User: The target is the Ribonuclease P protein component from Cytophagales.
Target sequence: MRDCTFSKRERLHSKKLIKELFAKGSSFFLYPFKVIYLNQPNDTTHRLLVSVSKKKLRRAVDRNYIKRRVKEAYRLNKYVLEERGVPKKLIALIYVSQDLMGYREIEPKLKKILHKIPAAKNPTNE
Starting binder, a 64-residue minibinder: DNEEKEFMEFLEAIMDIMYDEMEDVVKEDGLSEEILEKFEKELEKAFKEGSFEKMMKIFEKYEN

Structure prediction before any mutation:
Amino acid sequence: MRDCTFSKRERLHSKKLIKELFAKGSSFFLYPFKVIYLNQPNDTTHRLLVSVSKKKLRRAVDRNYIKRRVKEAYRLNKYVLEERGVPKKLIALIYVSQDLMGYREIEPKLKKILHKIPAAKNPTNE
Amino acid sequence: DNEEKEFMEFLEAIMDIMYDEMEDVVKEDGLSEEILEKFEKELEKAFKEGSFEKMMKIFEKYEN
Repeated sequence: MRDCTFSKRERLHSKKLIKELFAKGSSFFLYPFKVIYLNQPNDTTHRLLVSVSKKKLRRAVDRNYIKRRVKEAYRLNKYVLEERGVPKKLIALIYVSQDLMGYREIEPKLKKILHKIPAAKNPTNE
Repeated sequence: DNEEKEFMEFLEAIMDIMYDEMEDVVKEDGLSEEILEKFEKELEKAFKEGSFEKMMKIFEKYEN
């Protein structure tokens, strides 16, 4: 049964973990997202941070519009990580487009990202 | 060179995240917009210096 929830534990808020993600994380680009990720094998869930570039979307209402759709796409598609057996990760998704993409445009991009995140224990070695 | 450019692009992504998180804190706690403006100026200065460590110190300073 697919888990379509996005609980408080699945959110990345810890400053300690955010520091580790920034210091040790690996990244790739898949328009419209910059993606940063880091293995957290001792964690019980994946943890997600969604950010929207202020330089690209200056109005807060537009940034919140994007955040809601990205979080919804993640909630409905995170099962991909489970089915692929991906080790628990910290994941940051940074939206870097000036386009106000709707859900139908965001969801396929997010799904491709979830398929690209490495399933290996040490994914940063290329 | 390409390595410096990639590093600076990575730092820019981090700066976007830090700003977005601080914007949420300011709004949720009812803090003044001056705090966000000051944070942004300090963060951008550290970013232009290419200093991840300074960026982290600024982020920690403003979290309370």
The structures and binding effects discussed here are all model predictions, not measurements, and experiments could tell a different story. Take the starting binder as the reference. What happens with I17S and E60T made together, the first in helix 1 and the second in helix 3?

Model: The pair is predicted to weaken binding, so the reference stays as it is. In the reference, the binder's Ile17 lies against the target's Phe22 and Ile94, a greasy patch, while Glu60 forms a salt bridge with the target's Lys19. For the double variant, the model doesn't settle on a reliable placement of either new side chain. Serine is small and polar, and threonine has no charge to offer a lysine, so either change could plausibly cost something. Because they come together, the loss can't be assigned to one of them.

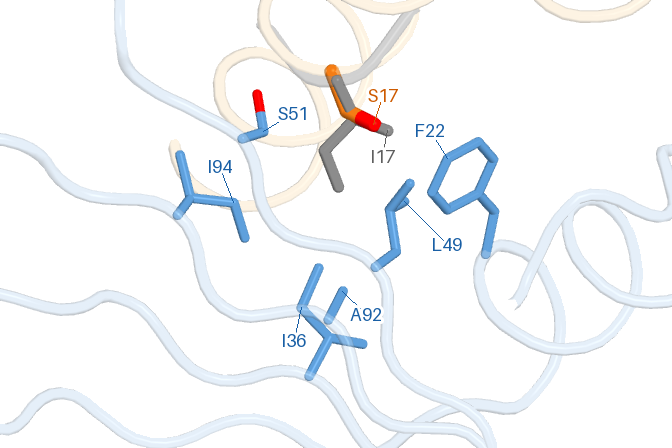
I17S, with the old side chain in gray, the new one in orange and target residues including Phe22 and Ile94 in blue, the variant being laid onto the earlier design's pose. The close-ups each come from a single predicted structure, whose polar contacts are dashed; the discussion ignores those that don't recur across predictions.

User: What if position 17 becomes small but stays nonpolar, with I17A alone?

Model: That substitution is predicted to be harmless: the design comes out about level with the reference, which is kept. Ala17 still touches the target's Phe22 but no longer reaches Ile94. Elsewhere, the binder's Phe10 loses its contact with the target's Ser27, and Met56 loses its contact with Phe22. Those losses might have suggested a poorer result, and the contacts don't explain why the prediction holds steady.

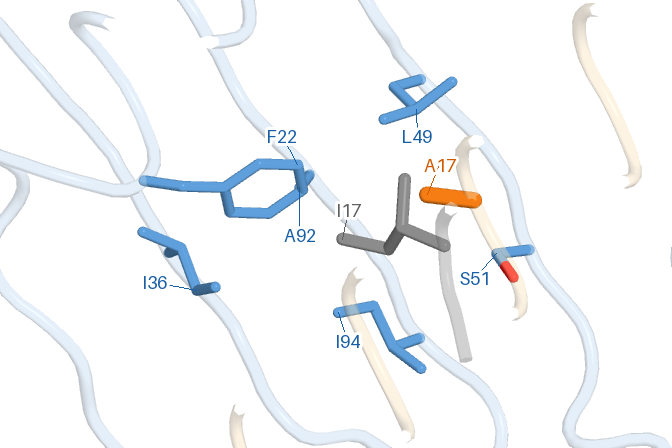
I17A beside target residues including Phe22 and Ile94.

User: Next is Y19Q, also in helix 1. Does swapping the aromatic ring for an amide matter?

Model: Binding is predicted to be about the same, and the reference again stays. Tyr19 hydrogen-bonds to the target's Lys54 and also lies against it. Gln19 keeps the hydrogen bond but gives up the broader contact. Around it, the binder's Asp20 gains a salt bridge with Lys54, while Asp16 loses its hydrogen bond to the target's Ser53. A likely reading is that a polar side chain able to hydrogen-bond is enough here, with gains and losses nearby roughly balancing.

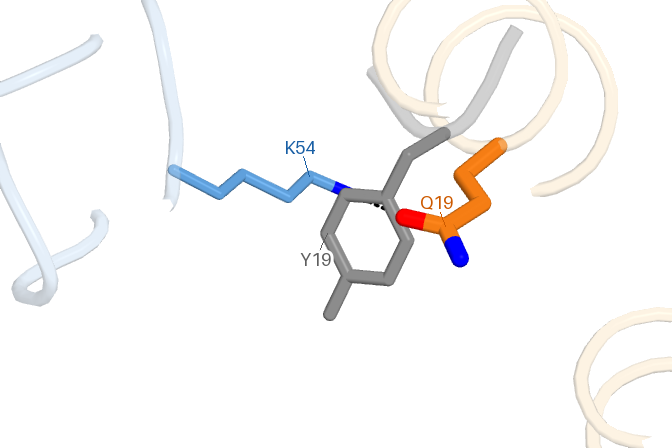
Y19Q beside the target's Lys54.

User: Now the loop near the binder's C-terminus. What does E63Y do?

Model: It is a better predicted binder than the reference, so Tyr63 is carried forward. Glu63 pairs its negative charge with the target's positively charged Lys15. Tyr63 gives up that salt bridge, yet it still rests on Lys15, and its backbone now hydrogen-bonds to the same residue. The inference is that a large aromatic ring can lie along lysine's long side chain well enough to make up for the lost charge pair.

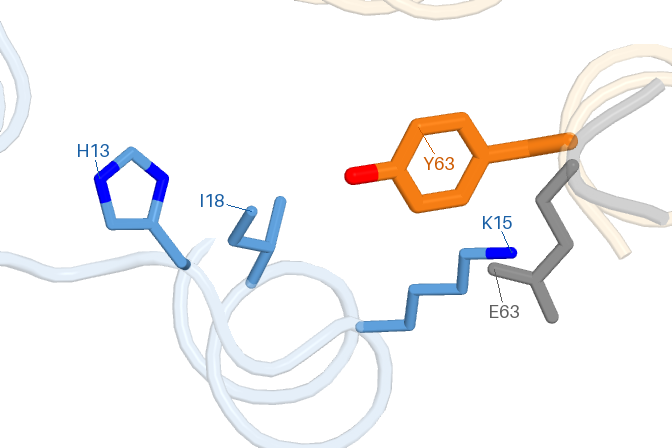
E63Y beside the target's His13, Lys15 and Ile18.

User: Would any bulky nonpolar side chain do as well there? Take Y63I, tested against the new reference.

Model: This design is a poorer predicted binder, and Tyr63 stays. Ile63 still touches the target's Lys15, but the hydrogen bond from the binder's backbone at this position is gone. Isoleucine also lacks the flat aromatic face that tyrosine can offer a lysine, which probably contributes.

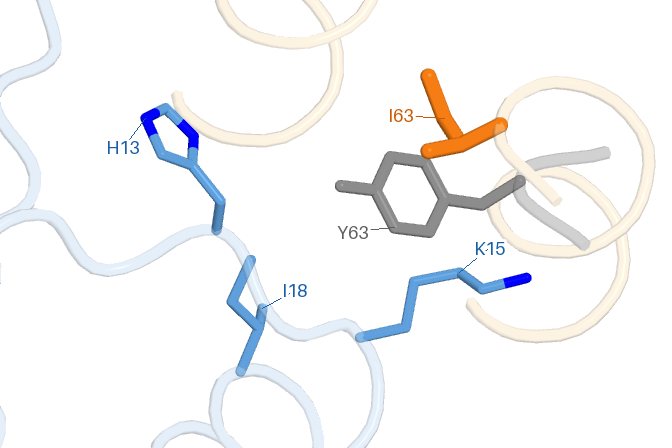
Y63I beside the target's His13, Lys15 and Ile18.

User: With Tyr63 in place, what does I17A do when it is made again?

Model: This time it is predicted to improve binding, and Ala17 joins Tyr63 in the reference. In this background, Ile17 touches the target's Phe22, Leu49 and Ile94; Ala17 keeps Phe22 and Ile94 and lets go of Leu49. The surroundings shift in both directions. The binder's Ile14 gains the target's Ile36, and both Phe59 and Tyr63 gain Lys19. Against that, Glu12 loses a salt bridge with Lys34, and Asp16 and Asp20 each lose a hydrogen bond to Ser51. One possibility is that the smaller side chain lets nearby nonpolar residues settle closer. The same substitution was neutral before, so its value seems to depend on the rest of the binder.

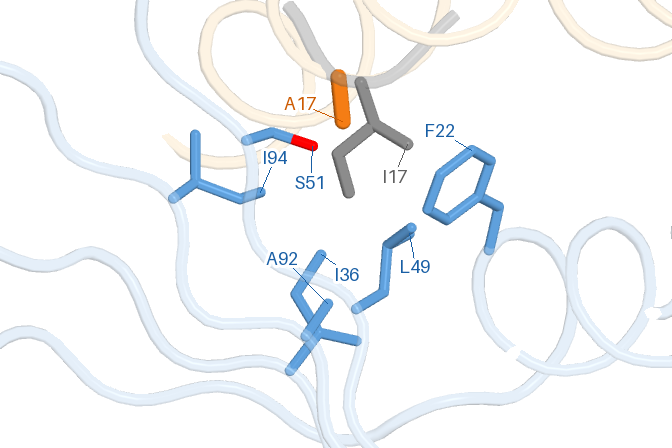
I17A in the Tyr63 background, beside target residues including Phe22, Leu49 and Ile94.

User: Moving to helix 3, how does F52V fare?

Model: F52V is predicted to impair binding, and Phe52 is retained. In the reference, Phe52 sits against the target's Ala23. The shorter Val52 loses that contact and only grazes the target's Phe22. The binder's Ile14 also loses Ile36, and Tyr63 loses Lys19. One gain, a hydrogen bond from the binder's Asp20 side chain to the backbone of the target's own Val52, doesn't rescue the prediction. Valine is probably too small to fill the space phenylalanine occupies.

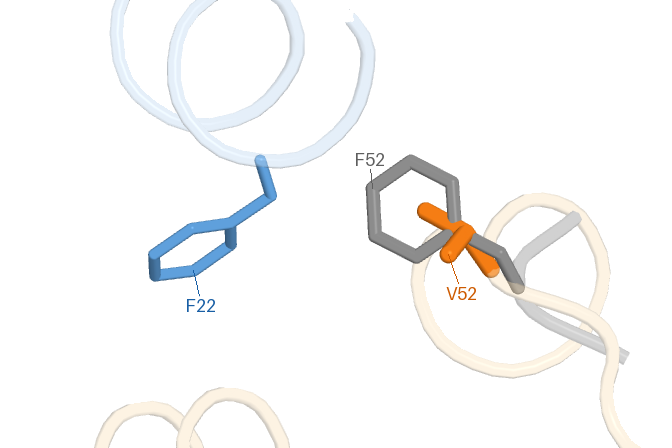
F52V beside the target's Phe22, with the old binder laid onto the new pose.

User: D24E keeps the negative charge in helix 1 and lengthens the side chain. Does that change anything?

Model: Very little: the design is predicted to bind about as well as the reference, which doesn't change. Asp24 comes only marginally close to the target's Lys67, and Glu24 makes no lasting contact with the target at all. With so little at stake in either case, a neutral result is unsurprising.

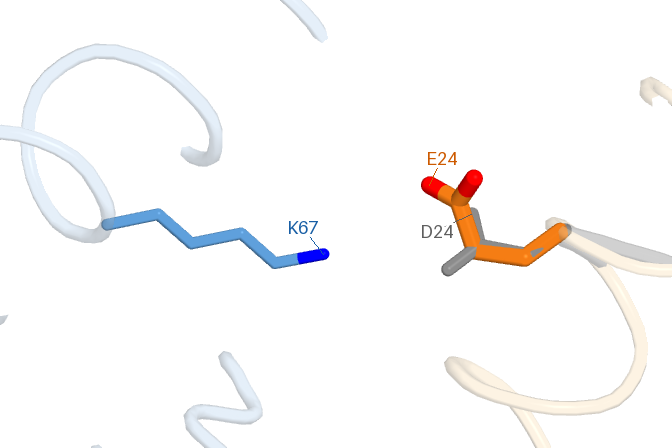
D24E beside the target's Lys67.

User: What about M18A, one position along from Ala17?

Model: It is predicted to diminish binding by a large margin, so Met18 stays. Met18 reaches the target's Phe22 with a long, flexible, nonpolar side chain. The model gives no trustworthy placement for Ala18, so its contacts can't be compared in detail. Still, alanine has far less surface to cover an aromatic ring, which probably accounts for part of the drop. Neighboring positions clearly differ: alanine is accepted at 17 but not at 18.

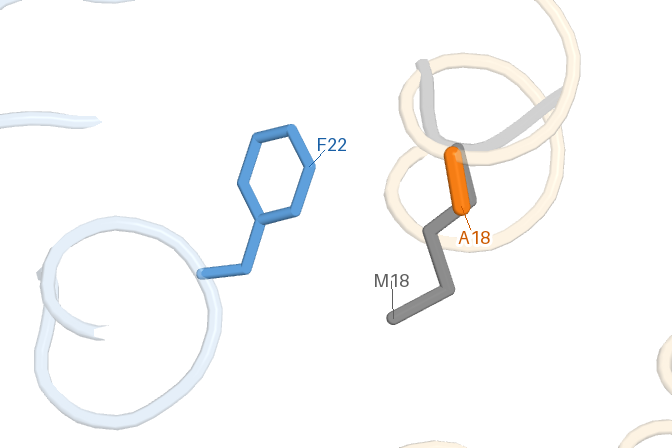
M18A beside the target's Phe22, with the variant laid onto the earlier design's pose.

User: Now two substitutions in helix 1 at once: F10H and D29E. How do they do together?

Model: Together they are predicted to strengthen binding, and both are carried forward. Phe10 touches the target's Ser27 and Ile36. His10 instead hydrogen-bonds to Lys34 and lies against it. Asp29 has no lasting target contact, whereas the longer Glu29 reaches Lys15 and forms a salt bridge. The binder's Ile14 loses its contact with Phe22 along the way. Each new side chain gains a plausible polar partner, but nothing here separates their contributions.

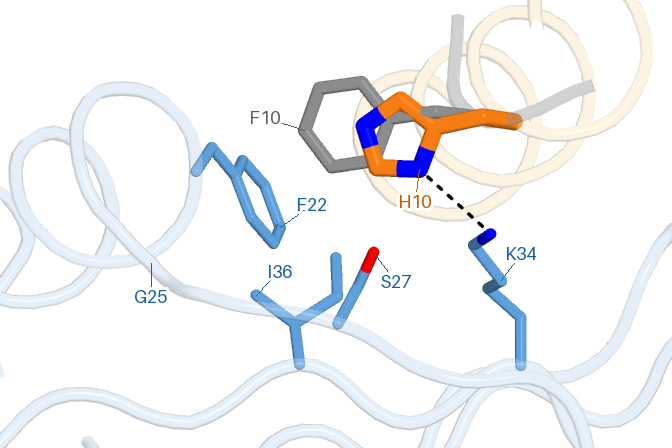
F10H beside target residues including Ser27, Lys34 and Ile36.

User: M15G puts glycine in the middle of a helix. What is the outcome?

Model: It is a better predicted binder than the reference, and Gly15 is kept. Met15 hardly meets the target's Lys55, and Gly15 has no steady contact with the target, so little is given up at the interface. Nothing in the contacts explains the improvement, though. Glycine usually makes a helix more flexible, so this result deserves caution.

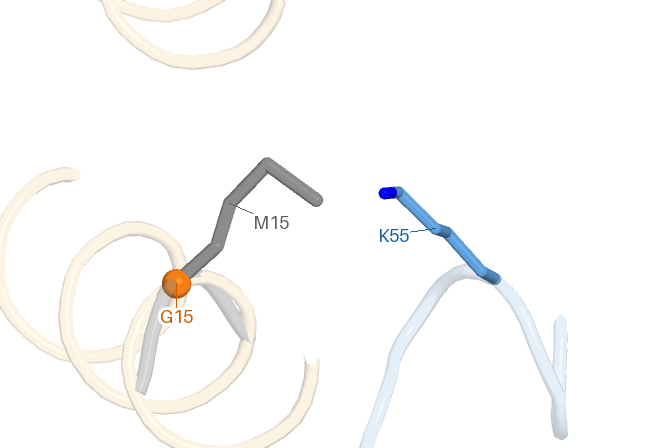
M15G beside the target's Lys55.

User: Back at position 10, would a large aromatic side chain be an improvement? The substitution is H10W.

Model: H10W is predicted to be strongly harmful, and His10 remains. In the current reference, His10 hydrogen-bonds to the target's Ser27 and Lys34 and also rests on Lys34. Trp10 keeps only a nonpolar contact with Ser27. The likely cost is the loss of polar partners, which the larger ring doesn't replace.

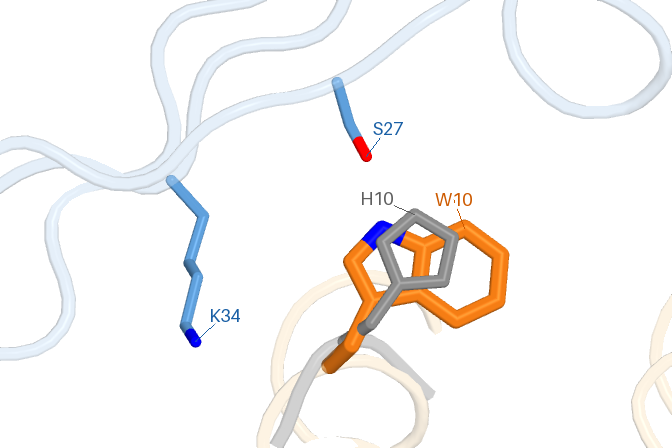
H10W beside the target's Ser27 and Lys34.

User: Next come E6A and V25S, again a pair in helix 1. What do they do?

Model: The pair is predicted to leave binding about the same, and neither substitution is adopted. Position 6 has no steady target contact with either residue. Val25 only just meets the target's Lys15, while Ser25 hydrogen-bonds to it. Farther away, the binder's Glu60 gains contact with Lys19, and Ala13 loses Ile94. The new hydrogen bond brings no visible net benefit, and the pairing hides any small effects that cancel out.

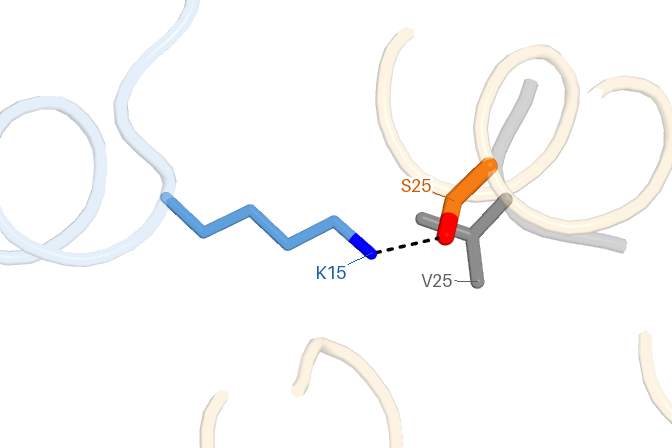
V25S beside the target's Lys15.

User: Does A13V, a modest increase in nonpolar bulk, help helix 1?

Model: No, it is predicted to weaken binding greatly, and Ala13 stays. Ala13 touches the target's Lys34 and Ile94. Val13 keeps both and adds Val96, and the binder's Glu60 gains Lys19 as well. Counting contacts would therefore point the wrong way. Perhaps the extra bulk is poorly accommodated where the helix meets the target, but the contacts don't show this directly.

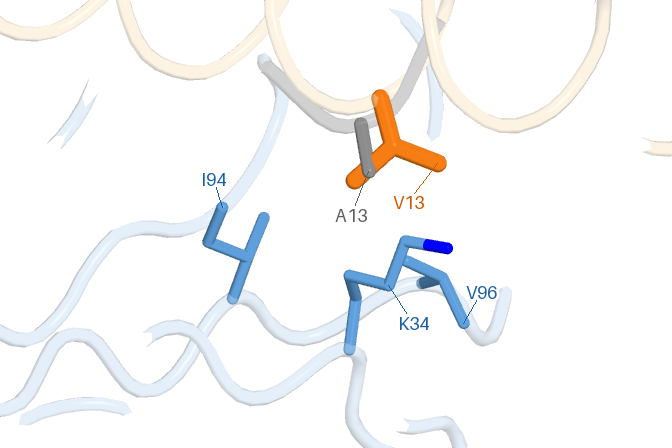
A13V beside the target's Lys34, Ile94 and Val96.

User: Position 63 faces a lysine, so what about an acidic residue there, Y63D?

Model: Y63D is a far poorer predicted binder, and the reference keeps Tyr63. Tyr63 now spans the target's Lys15, Ile18 and Lys19. Asp63 gains a salt bridge with Lys15 but loses its reach to the other two. In addition, the binder's Glu29 loses its own salt bridge with Lys15, and Glu21 loses Leu49. Some contacts appear in helix 3, including Phe59 with Lys15, without offsetting the drop. A short charged side chain probably can't replace the broad surface of tyrosine.

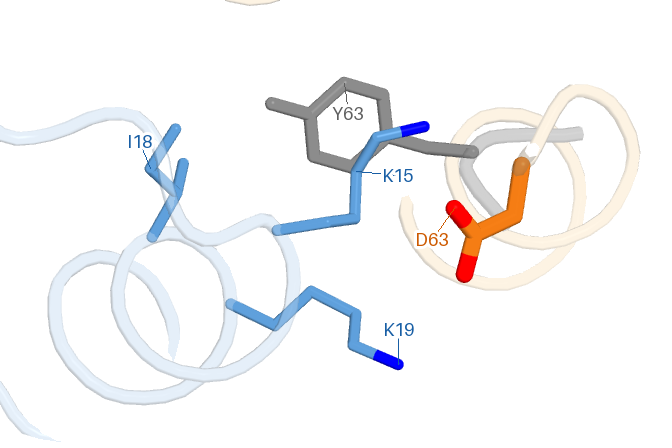
Y63D beside the target's Lys15, Ile18 and Lys19.

User: Finally for helix 1, what do F7Y and M22V do as a pair?

Model: The pair is predicted to impair binding, so neither is taken up. None of the four side chains, old or new, has a steady contact with the target. Any effect must be indirect, and the contacts at these positions don't explain it. Elsewhere, the binder's Glu29 loses its salt bridge with the target's Lys15, while Glu60 gains contact with Lys19. The two substitutions can't be told apart.

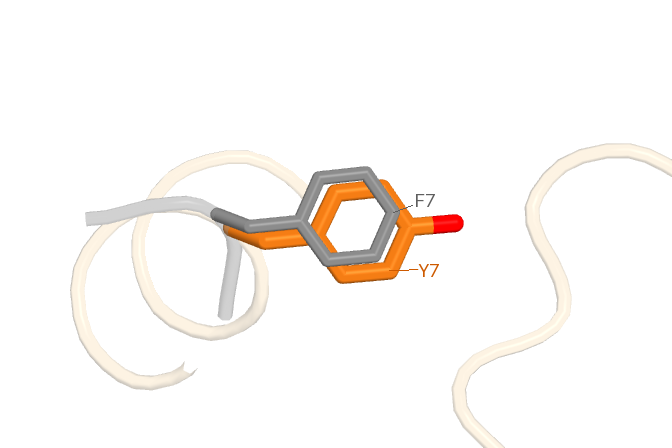
F7Y, with no target residue close enough to be drawn.

User: Which design is best overall, then?

Model: It is the reference that has stood since M15G. It combines F10H, M15G, I17A, D29E and E63Y, and is predicted to bind far better than the starting binder.
Final binder sequence: DNEEKEFMEHLEAIGDAMYDEMEDVVKEEGLSEEILEKFEKELEKAFKEGSFEKMMKIFEKYYN

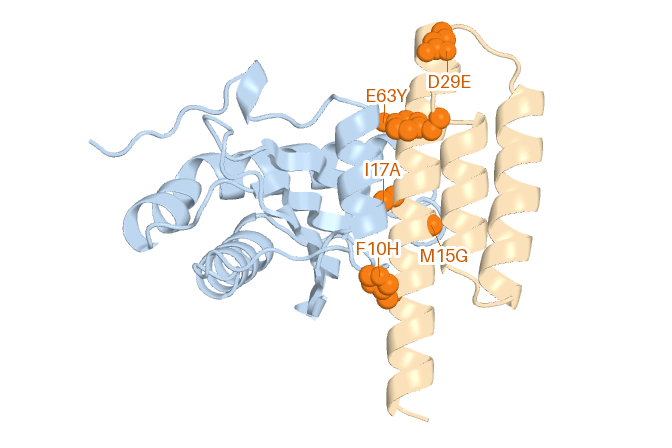
The whole final complex, with the target in pale blue, the binder in pale orange and the side chains that differ from the start as orange spheres.

User: What does this target want from a binder?

Model: The predictions favor a nonpolar core ringed by polar and acidic side chains. The core centers on the target's Phe22, Ala23 and Ile94. Toward it, they favor a long nonpolar side chain at 18, where methionine far outdoes alanine, and a full aromatic at 52, where valine falls short. Small residues suit two nearby positions: alanine at 13, where valine is strongly disfavored, and alanine at 17, where it is neutral or helpful depending on the background. Serine at 17 was seen only alongside E60T, so its own effect is open.

At the edges, the target presents many lysines. Position 63 favors tyrosine over glutamate, isoleucine and aspartate, so a salt bridge with Lys15 alone is a poor substitute for a broad aromatic surface. Position 10 favors histidine, with its polar contacts, over tryptophan; whether histidine beats the original phenylalanine is unsettled, because D29E came with it. Position 19 accepts tyrosine or glutamine, both of which hydrogen-bond to Lys54. Acidic residues also match the lysines in the final model, with Asp20 meeting Lys67, Glu29 meeting Lys15 and Glu44 meeting Lys55, though none of these pairings was isolated.

The predictions advise against adding bulk at 13, trimming 18 or 52, or trading Tyr63 for a charge. They also urge care with residues that don't touch the target: F7Y with M22V is unfavorable, while glycine at 15 is favorable for reasons the contacts don't reveal.